# Reading a Nanobody Interface on a DUF6891 Domain Protein

The target is a DUF6891 domain-containing protein, and the binder is a nanobody, a single antibody domain that grips mainly through three loops, CDR1 to CDR3. Every effect on binding given here, like every structure, comes from a prediction model and not from a laboratory test. Residues are numbered sequentially along each chain shown.

Target sequence: MNIKDKLNKAFRALRKAGYFAKQDFECCQSCGCAAVPDTHQHKYVFYHRQDRDYLRNTGKCYLAWDGNGEEIVKILRDAGIKVSWDGSDAKRIEVSD

Starting binder sequence: QVQLVESGGGLVQPGGSLRLSCAASGSTIILFKMGWYRQAPGEQRESVASMNIRGRIYYADSVKGRFTISRDNAKNTVALQMNSLKPEDTAVYYCHAMYVDDDDQYRYWGQGTQVTVSS

In the starting model, binder CDR2 sits over the target loop from Val36 to His42. There, binder Asn52 hydrogen-bonds to Gln41 and to the backbone of Ala34, Arg56 forms a salt bridge with Asp38, and Tyr58 packs on Thr39, Gln41 and His42. CDR3 lies between the target helix around Gln29 and the stretch from Asp89 to Arg92, and its Arg107 pairs with Asp66. Lys33, in CDR1, also pairs with Asp66. This design is the first baseline; each later design is compared with the best one so far.

1. What happens when asparagine 52 to lysine (CDR2) is combined with methionine 98 to phenylalanine (CDR3)? Asn52 bonds to Gln41 and the Ala34 backbone; Met98 only grazes Tyr44, Trp65 and Asp66. Prediction: binding is reduced, and the baseline stays. Lys52 gains a salt bridge with Asp38, but CDR2 packing on Ala34 is lost. Lys52 and Arg56 now both crowd Asp38 with positive charge, a possible reason for the drop.

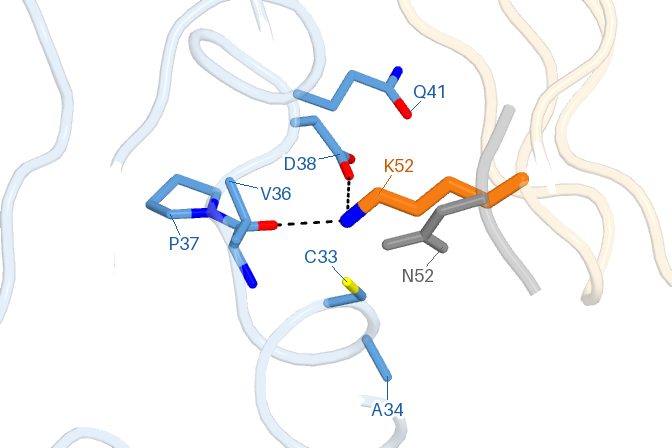
Close-up of asparagine 52 to lysine, old side chain gray, new one orange and target residues blue, including Ala34, Val36, Asp38 and Gln41. The close-ups each come from a single predicted structure, whose polar contacts are dashed; the discussion ignores those that don't recur across predictions.

2. What if asparagine 52 to lysine is paired instead with arginine 56 to glycine, also in CDR2? Arg56 packs on Asp38 and forms a salt bridge with it. Prediction: this design scores above the baseline and replaces it, carrying both substitutions forward. Lys52 takes over the salt bridge with Asp38, while Gly56 bonds through its backbone to Gln41. One lysine may satisfy this acidic residue well enough without a second positive charge beside it.

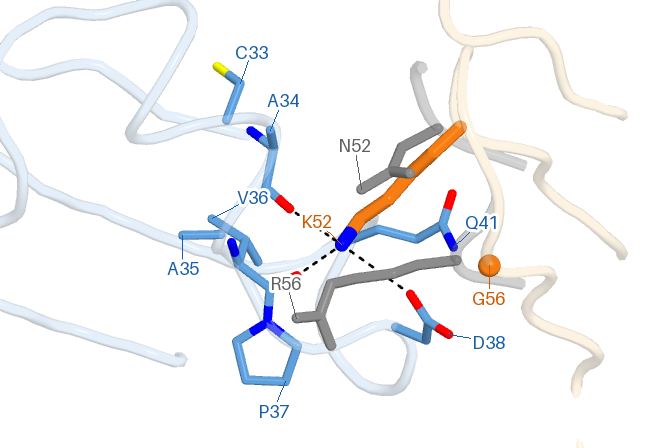
Close-up of asparagine 52 to lysine and arginine 56 to glycine, with target residues including Ala34, Val36, Asp38 and Gln41.

3. Does more aromatic character help, through phenylalanine 32 to tyrosine (CDR1) and methionine 98 to phenylalanine? Phe32 has no steady target contact, and Met98 makes only light ones. Prediction: binding is essentially unchanged, so the baseline stays. Tyr32 still finds no steady contact, and Phe98 only brushes Cys33, Tyr44 and Trp65. With so little touching the target at either position, a flat result is unsurprising.

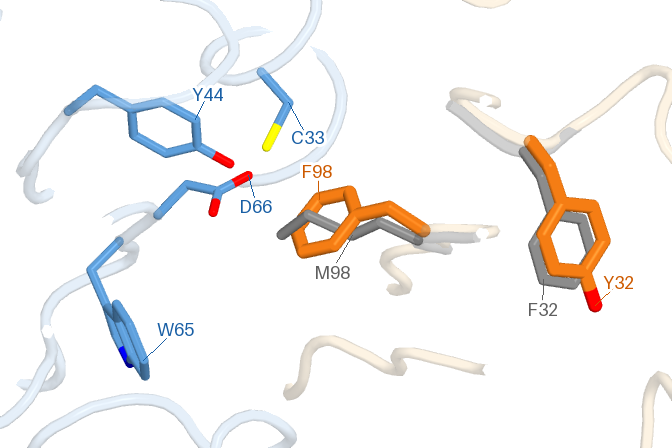
Close-up of methionine 98 to phenylalanine and phenylalanine 32 to tyrosine, with target residues Cys33, Tyr44, Trp65 and Asp66.

4. What if those two substitutions are joined by threonine 28 to serine (CDR1) and arginine 107 to lysine (CDR3)? Thr28 has no steady contact; Arg107 pairs with Asp66 and bonds to the backbones of Trp65 and Asp89. Prediction: the effect is positive, and all four substitutions enter the baseline. Lys107 keeps the salt bridge with Asp66 but loses those backbone bonds. Since the previous pair alone changes nothing, the gain appears only once Ser28 and Lys107 are added, though the contacts do not explain it.

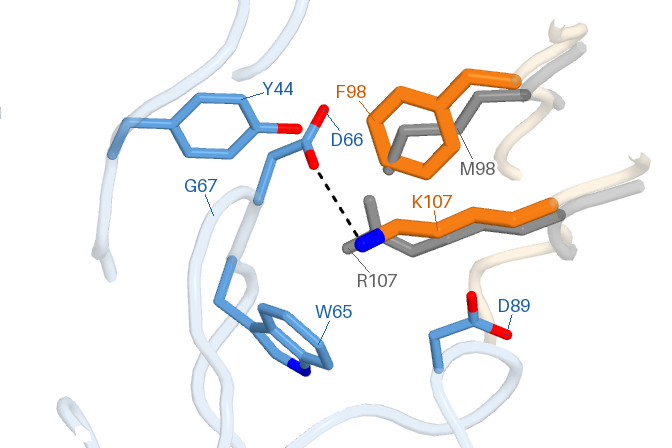
Close-up of arginine 107 to lysine and methionine 98 to phenylalanine, with target residues including Tyr44, Trp65, Asp66 and Asp89.

5. How does the interface take four substitutions at once: serine 50 to leucine and tyrosine 58 to glutamate in CDR2, with aspartate 104 to serine and glutamine 105 to alanine in CDR3? Ser50 bonds to Gln41; Tyr58 packs on Thr39, Gln41 and His42; Asp104 bonds through its backbone to Gln29; Gln105 bonds to the Trp65 backbone. Prediction: binding is greatly reduced, and the baseline stays. The model finds no dependable placement, so new contacts cannot be read. Losing the aromatic ring at 58 and the polar side chain at 105 may both contribute.

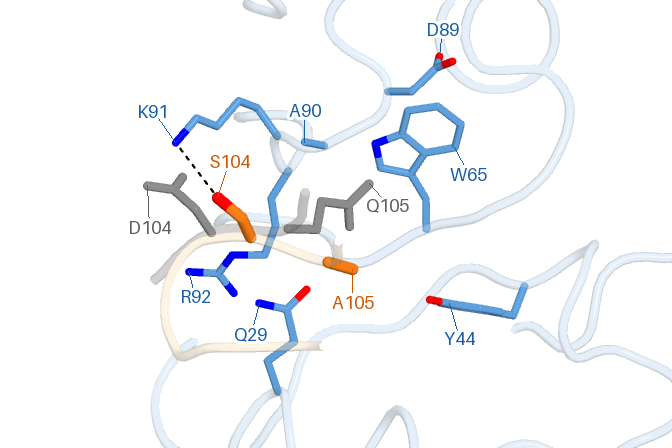
Close-up of glutamine 105 to alanine and aspartate 104 to serine, with target residues including Gln29, Trp65, Lys91 and Arg92.

6. Can smaller polar changes be absorbed, namely tyrosine 58 to glutamine and lysine 107 to histidine? Tyr58 packs on the Thr39 to His42 stretch and bonds to His42; Lys107 pairs with Asp66 and packs on Asp89. Prediction: the complex is strongly destabilized, and the baseline stays. No trustworthy pose emerges. Glutamine lacks tyrosine's ring, and histidine is a less dependable positive charge than lysine, but the two effects cannot be separated.

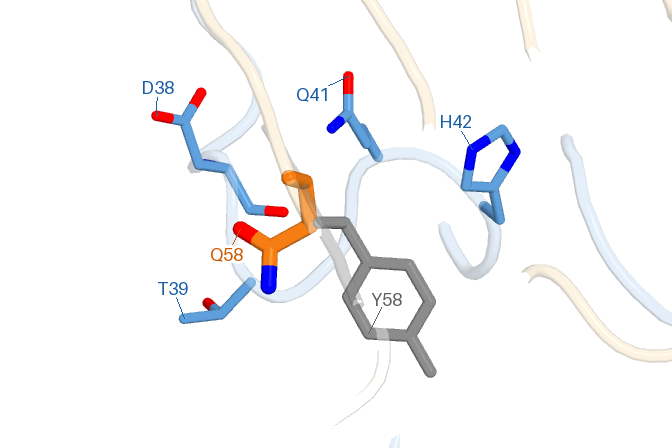
Close-up of tyrosine 58 to glutamine, with target residues Asp38, Thr39, Gln41 and His42.

7. What follows from serine 50 to glycine, lysine 52 to tyrosine, tyrosine 58 to leucine and phenylalanine 98 to leucine? Ser50 bonds to Gln41, Lys52 pairs with Asp38, Tyr58 packs on Gln41 and His42, and Phe98 touches the target lightly. Prediction: this design falls far below the baseline, which stays. The interface is not placed reliably. Tyr52 cannot supply the positive charge that faces Asp38, one plausible loss among several.

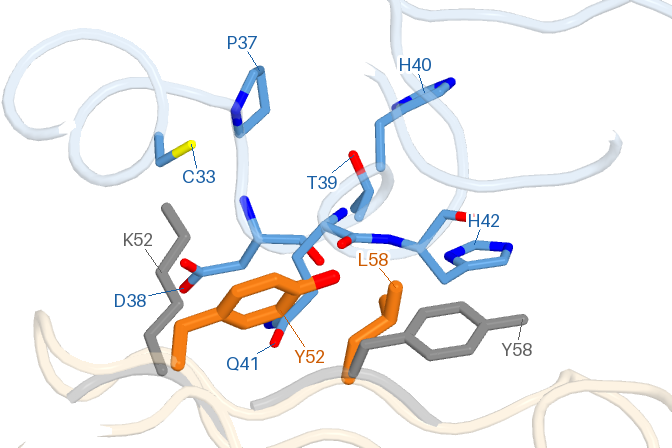
Close-up of lysine 52 to tyrosine and tyrosine 58 to leucine, laid onto the earlier design's pose, with target residues including Asp38, Thr39, Gln41 and His42.

8. Can a rebuilt CDR3 edge work with a greasier CDR1, using lysine 33 to leucine, phenylalanine 98 to leucine, glutamine 105 to tyrosine and lysine 107 to arginine? Lys33 pairs with Asp66 and bonds to the Gln41 backbone; Gln105 bonds to the Trp65 backbone; Lys107 pairs with Asp66. Prediction: binding is reduced, and the baseline stays. Tyr105 gains bonds to Tyr44 and Ala90, and Arg107 pairs with both Asp66 and Asp89. Leu33, however, merely grazes Gln41, so its lost charge may outweigh those gains.

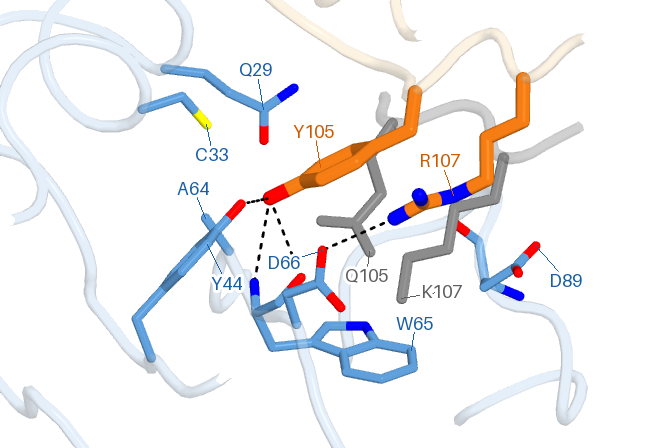
Close-up of glutamine 105 to tyrosine and lysine 107 to arginine, with target residues including Tyr44, Trp65, Asp66 and Asp89.

9. Do bulkier side chains help, with isoleucine 57 to phenylalanine (CDR2) and glutamine 105 to arginine? Ile57 lightly touches Asp38 and Gln41; Gln105 packs on Trp65, Lys91 and Arg92. Prediction: the effect is negative, and the baseline stays. Phe57 touches the same residues as before. Arg105 bonds to the Trp65 and Asp89 backbones, but the Asp103 bond to Arg92 disappears. Added positive charge near Lys91 and Arg92 is a likely drawback.

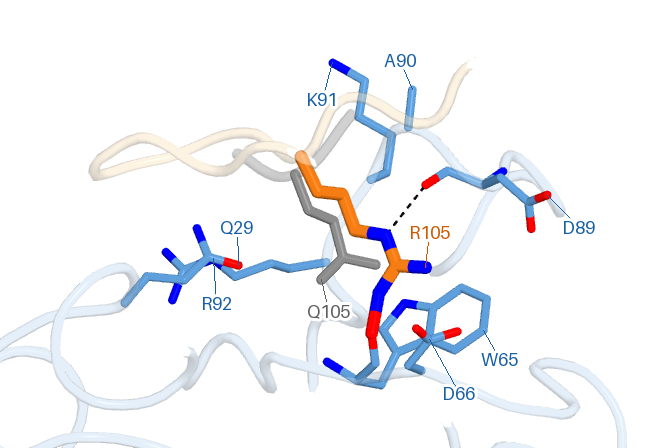
Close-up of glutamine 105 to arginine, with target residues including Trp65, Asp89, Lys91 and Arg92.

10. What if lysine 33 to threonine, tyrosine 58 to serine, aspartate 101 to glutamine and lysine 107 to leucine are made together? Lys33 and Lys107 both pair with Asp66, Tyr58 packs around Gln41 and His42, and Asp101 bonds through its backbone to Gln29. Prediction: a large loss of binding, leaving the baseline in place. The model gives no pose worth interpreting. Both positive partners of Asp66 are gone, which probably matters.

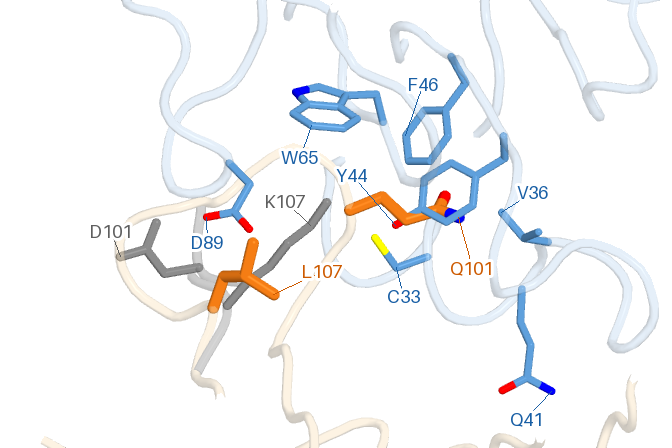
Close-up of aspartate 101 to glutamine and lysine 107 to leucine, laid onto the earlier design's pose, with target residues including Cys33, Gln41, Trp65 and Asp89.

11. Does a hydroxyl help at CDR3, with phenylalanine 98 to tyrosine alongside arginine 54 to glutamine in CDR2? Phe98 lightly touches Tyr44, Trp65 and Asp66; Arg54 just reaches Ala34. Prediction: the design scores far below the baseline, which is kept. Yet Tyr98 bonds to and packs on Tyr44, and Gln54 still reaches Ala34. The visible contacts do not account for so large a drop.

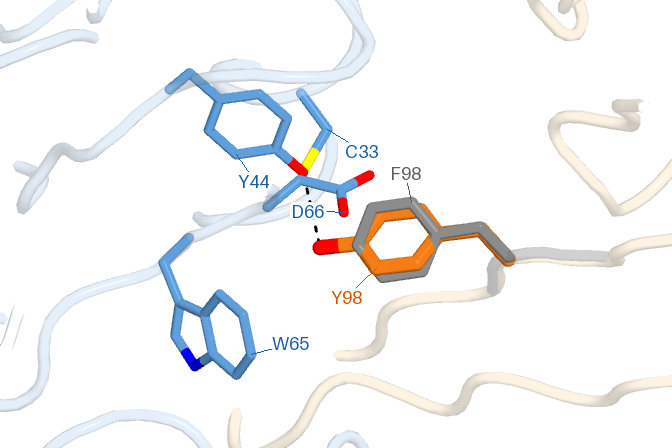
Close-up of phenylalanine 98 to tyrosine, with target residues Cys33, Tyr44, Trp65 and Asp66.

12. Can CDR2 accept glycine 56 to histidine and tyrosine 58 to histidine, while CDR3 takes aspartate 101 to asparagine and aspartate 104 to phenylalanine? Gly56 bonds through its backbone to Gln41, Tyr58 packs on Gln41 and His42, and Asp101 and Asp104 each bond through their backbones to Gln29. Prediction: binding is severely reduced, and the baseline stays. The pose is too uncertain to read. Histidine's smaller ring may not replace tyrosine's coverage, though any of the four could be responsible.

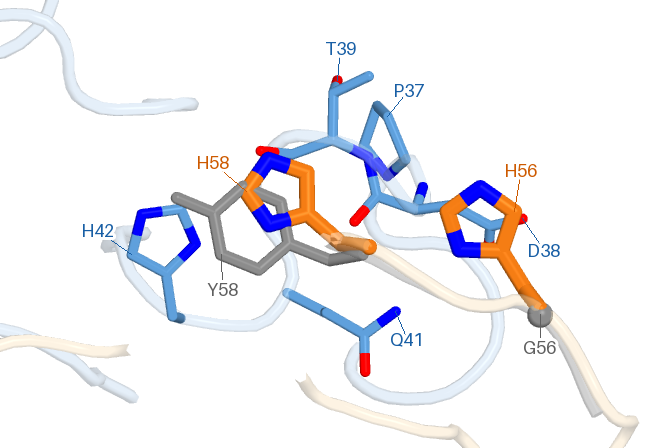
Close-up of tyrosine 58 to histidine and glycine 56 to histidine, laid onto the earlier design's pose, with target residues including Asp38, Thr39, Gln41 and His42.

13. What do serine 50 to asparagine and aspartate 101 to phenylalanine do? Ser50 bonds to Gln41; Asp101 bonds through its backbone to Gln29. Prediction: the complex is destabilized, and the baseline stays. Asn50 packs on Gln41 without the bond, Phe101 finds no steady contact, and Tyr58 loses its bond to His42. Binder Asp103 also moves close to target Asp51, where like charges probably repel.

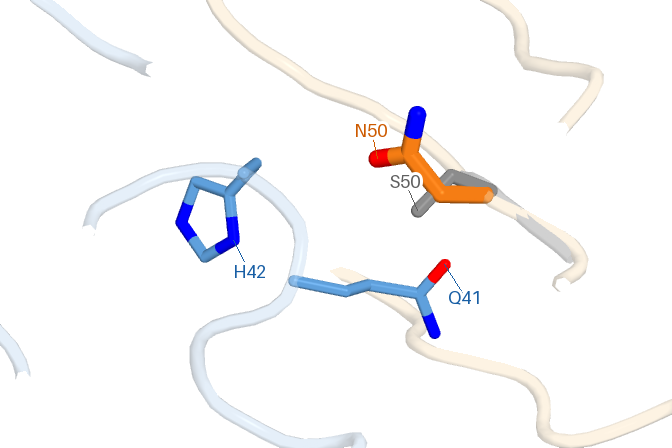
Close-up of serine 50 to asparagine, with target residues Gln41 and His42.

14. Can lysine 52 to glutamine and aspartate 103 to arginine be tolerated? Lys52 pairs with Asp38 and bonds to the backbones of Ala34 and Val36; Asp103 bonds through its backbone to Arg92. Prediction: binding is much weaker, and the baseline stays. Gln52 still packs on Gln41 but loses the salt bridge, while Arg103 keeps its backbone bond. Loss of charge opposite Asp38 is a reasonable suspect, as is new positive charge near Arg92.

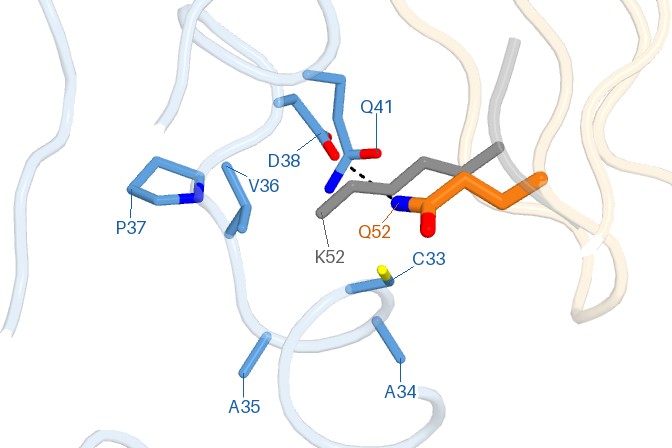
Close-up of lysine 52 to glutamine, with target residues including Ala34, Val36, Asp38 and Gln41.

15. What about aspartate 102 to serine and tyrosine 106 to tryptophan, both in CDR3? Asp102 lightly touches Gln29 and Arg92; Tyr106 has no steady contact. Prediction: binding is improved, and both substitutions join the baseline. Trp106 now brushes Ala90 and Lys91, while Gln105 and Lys107 gain bonds to the backbones of Ala90 and Asp89. The Asp101 bond to Gln29 is lost. Tryptophan's larger aromatic surface may help, but the pair is not separated.

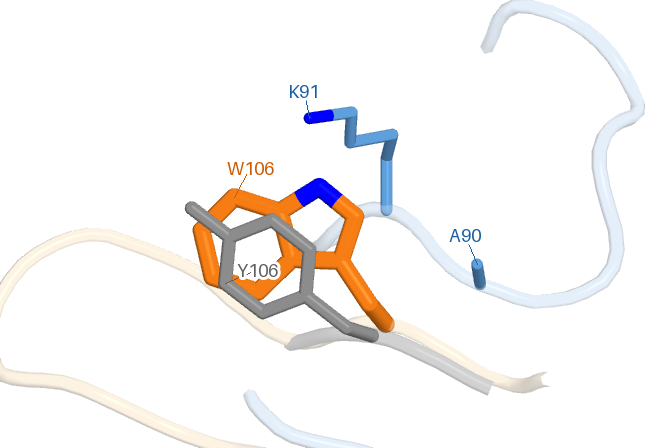
Close-up of tyrosine 106 to tryptophan, with target residues Ala90 and Lys91.

16. Is there room for less side chain, with tyrosine 58 to glycine and aspartate 103 to serine? Tyr58 packs on Thr39, Gln41 and His42 and bonds to His42; Asp103 bonds through its backbone to Arg92. Prediction: the effect is strongly negative, and the baseline stays. No credible pose results. Glycine has no side chain to cover this patch, a likely contributor.

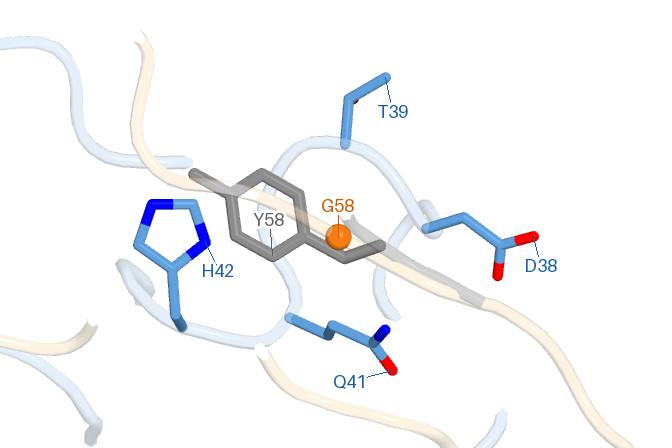
Close-up of tyrosine 58 to glycine, with target residues Asp38, Thr39, Gln41 and His42.

17. Can CDR3 become less charged through aspartate 103 to tyrosine and lysine 107 to valine? Asp103 bonds through its backbone to Arg92; Lys107 pairs with Asp66 and bonds to the Asp89 backbone. Prediction: binding drops sharply, and the baseline stays. Tyr103 keeps the backbone bond, but Val107 only packs on Asp89, and Asp104 loses its salt bridge with Lys91. An uncharged valine cannot pair with Asp66, which likely hurts.

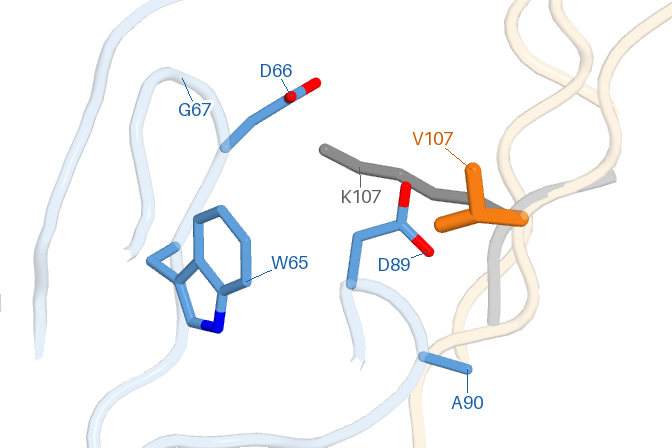
Close-up of lysine 107 to valine, with target residues including Trp65, Asp66, Asp89 and Ala90.

The overall best is the design from paragraph 15, predicted to bind far better than the start. It carries Ser28, Tyr32, Lys52, Gly56, Phe98, Ser102, Trp106 and Lys107.

Final binder sequence: QVQLVESGGGLVQPGGSLRLSCAASGSSIILYKMGWYRQAPGEQRESVASMKIRGGIYYADSVKGRFTISRDNAKNTVALQMNSLKPEDTAVYYCHAFYVDSDDQWKYWGQGTQVTVSS

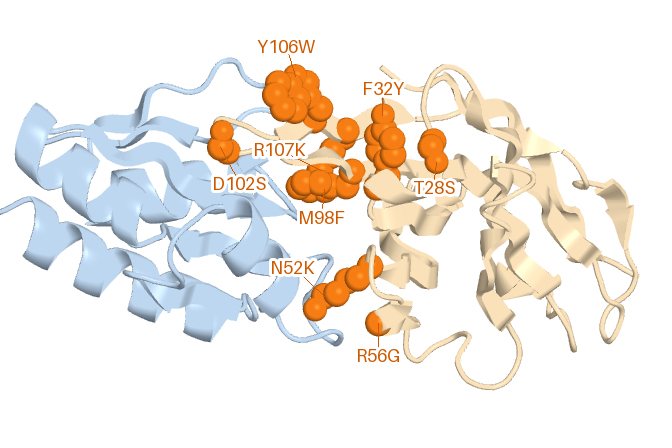
The whole final complex, target pale blue and binder pale orange, with the side chains that differ from the start as orange spheres.

What does this target want from a binder? The predictions favor positive charge facing its acidic residues: lysine at 52 for Asp38, with glycine at 56, and lysines at 33 and 107 for Asp66. Every uncharged replacement tried at 33, 52 or 107 scores lower, though always alongside other substitutions. They also favor tyrosine at 58, where a broad aromatic side chain covers Thr39, Gln41 and His42; all six replacements tried there come with large predicted losses, again never alone.

At 50, a small polar serine suits Gln41, and at 105, glutamine does better than alanine, tyrosine or arginine in the combinations tried. Tryptophan at 106 looks useful beside Ala90 and Lys91, but it was tried only with serine at 102. The Asp101 bond to Gln29 seems dispensable, since the best design lacks it. The predictions advise against stripping charge near Asp38 and Asp66, adding positive charge near Lys91 and Arg92, and trusting a new contact by itself: tyrosine at 98 gains one, yet its design fares far worse.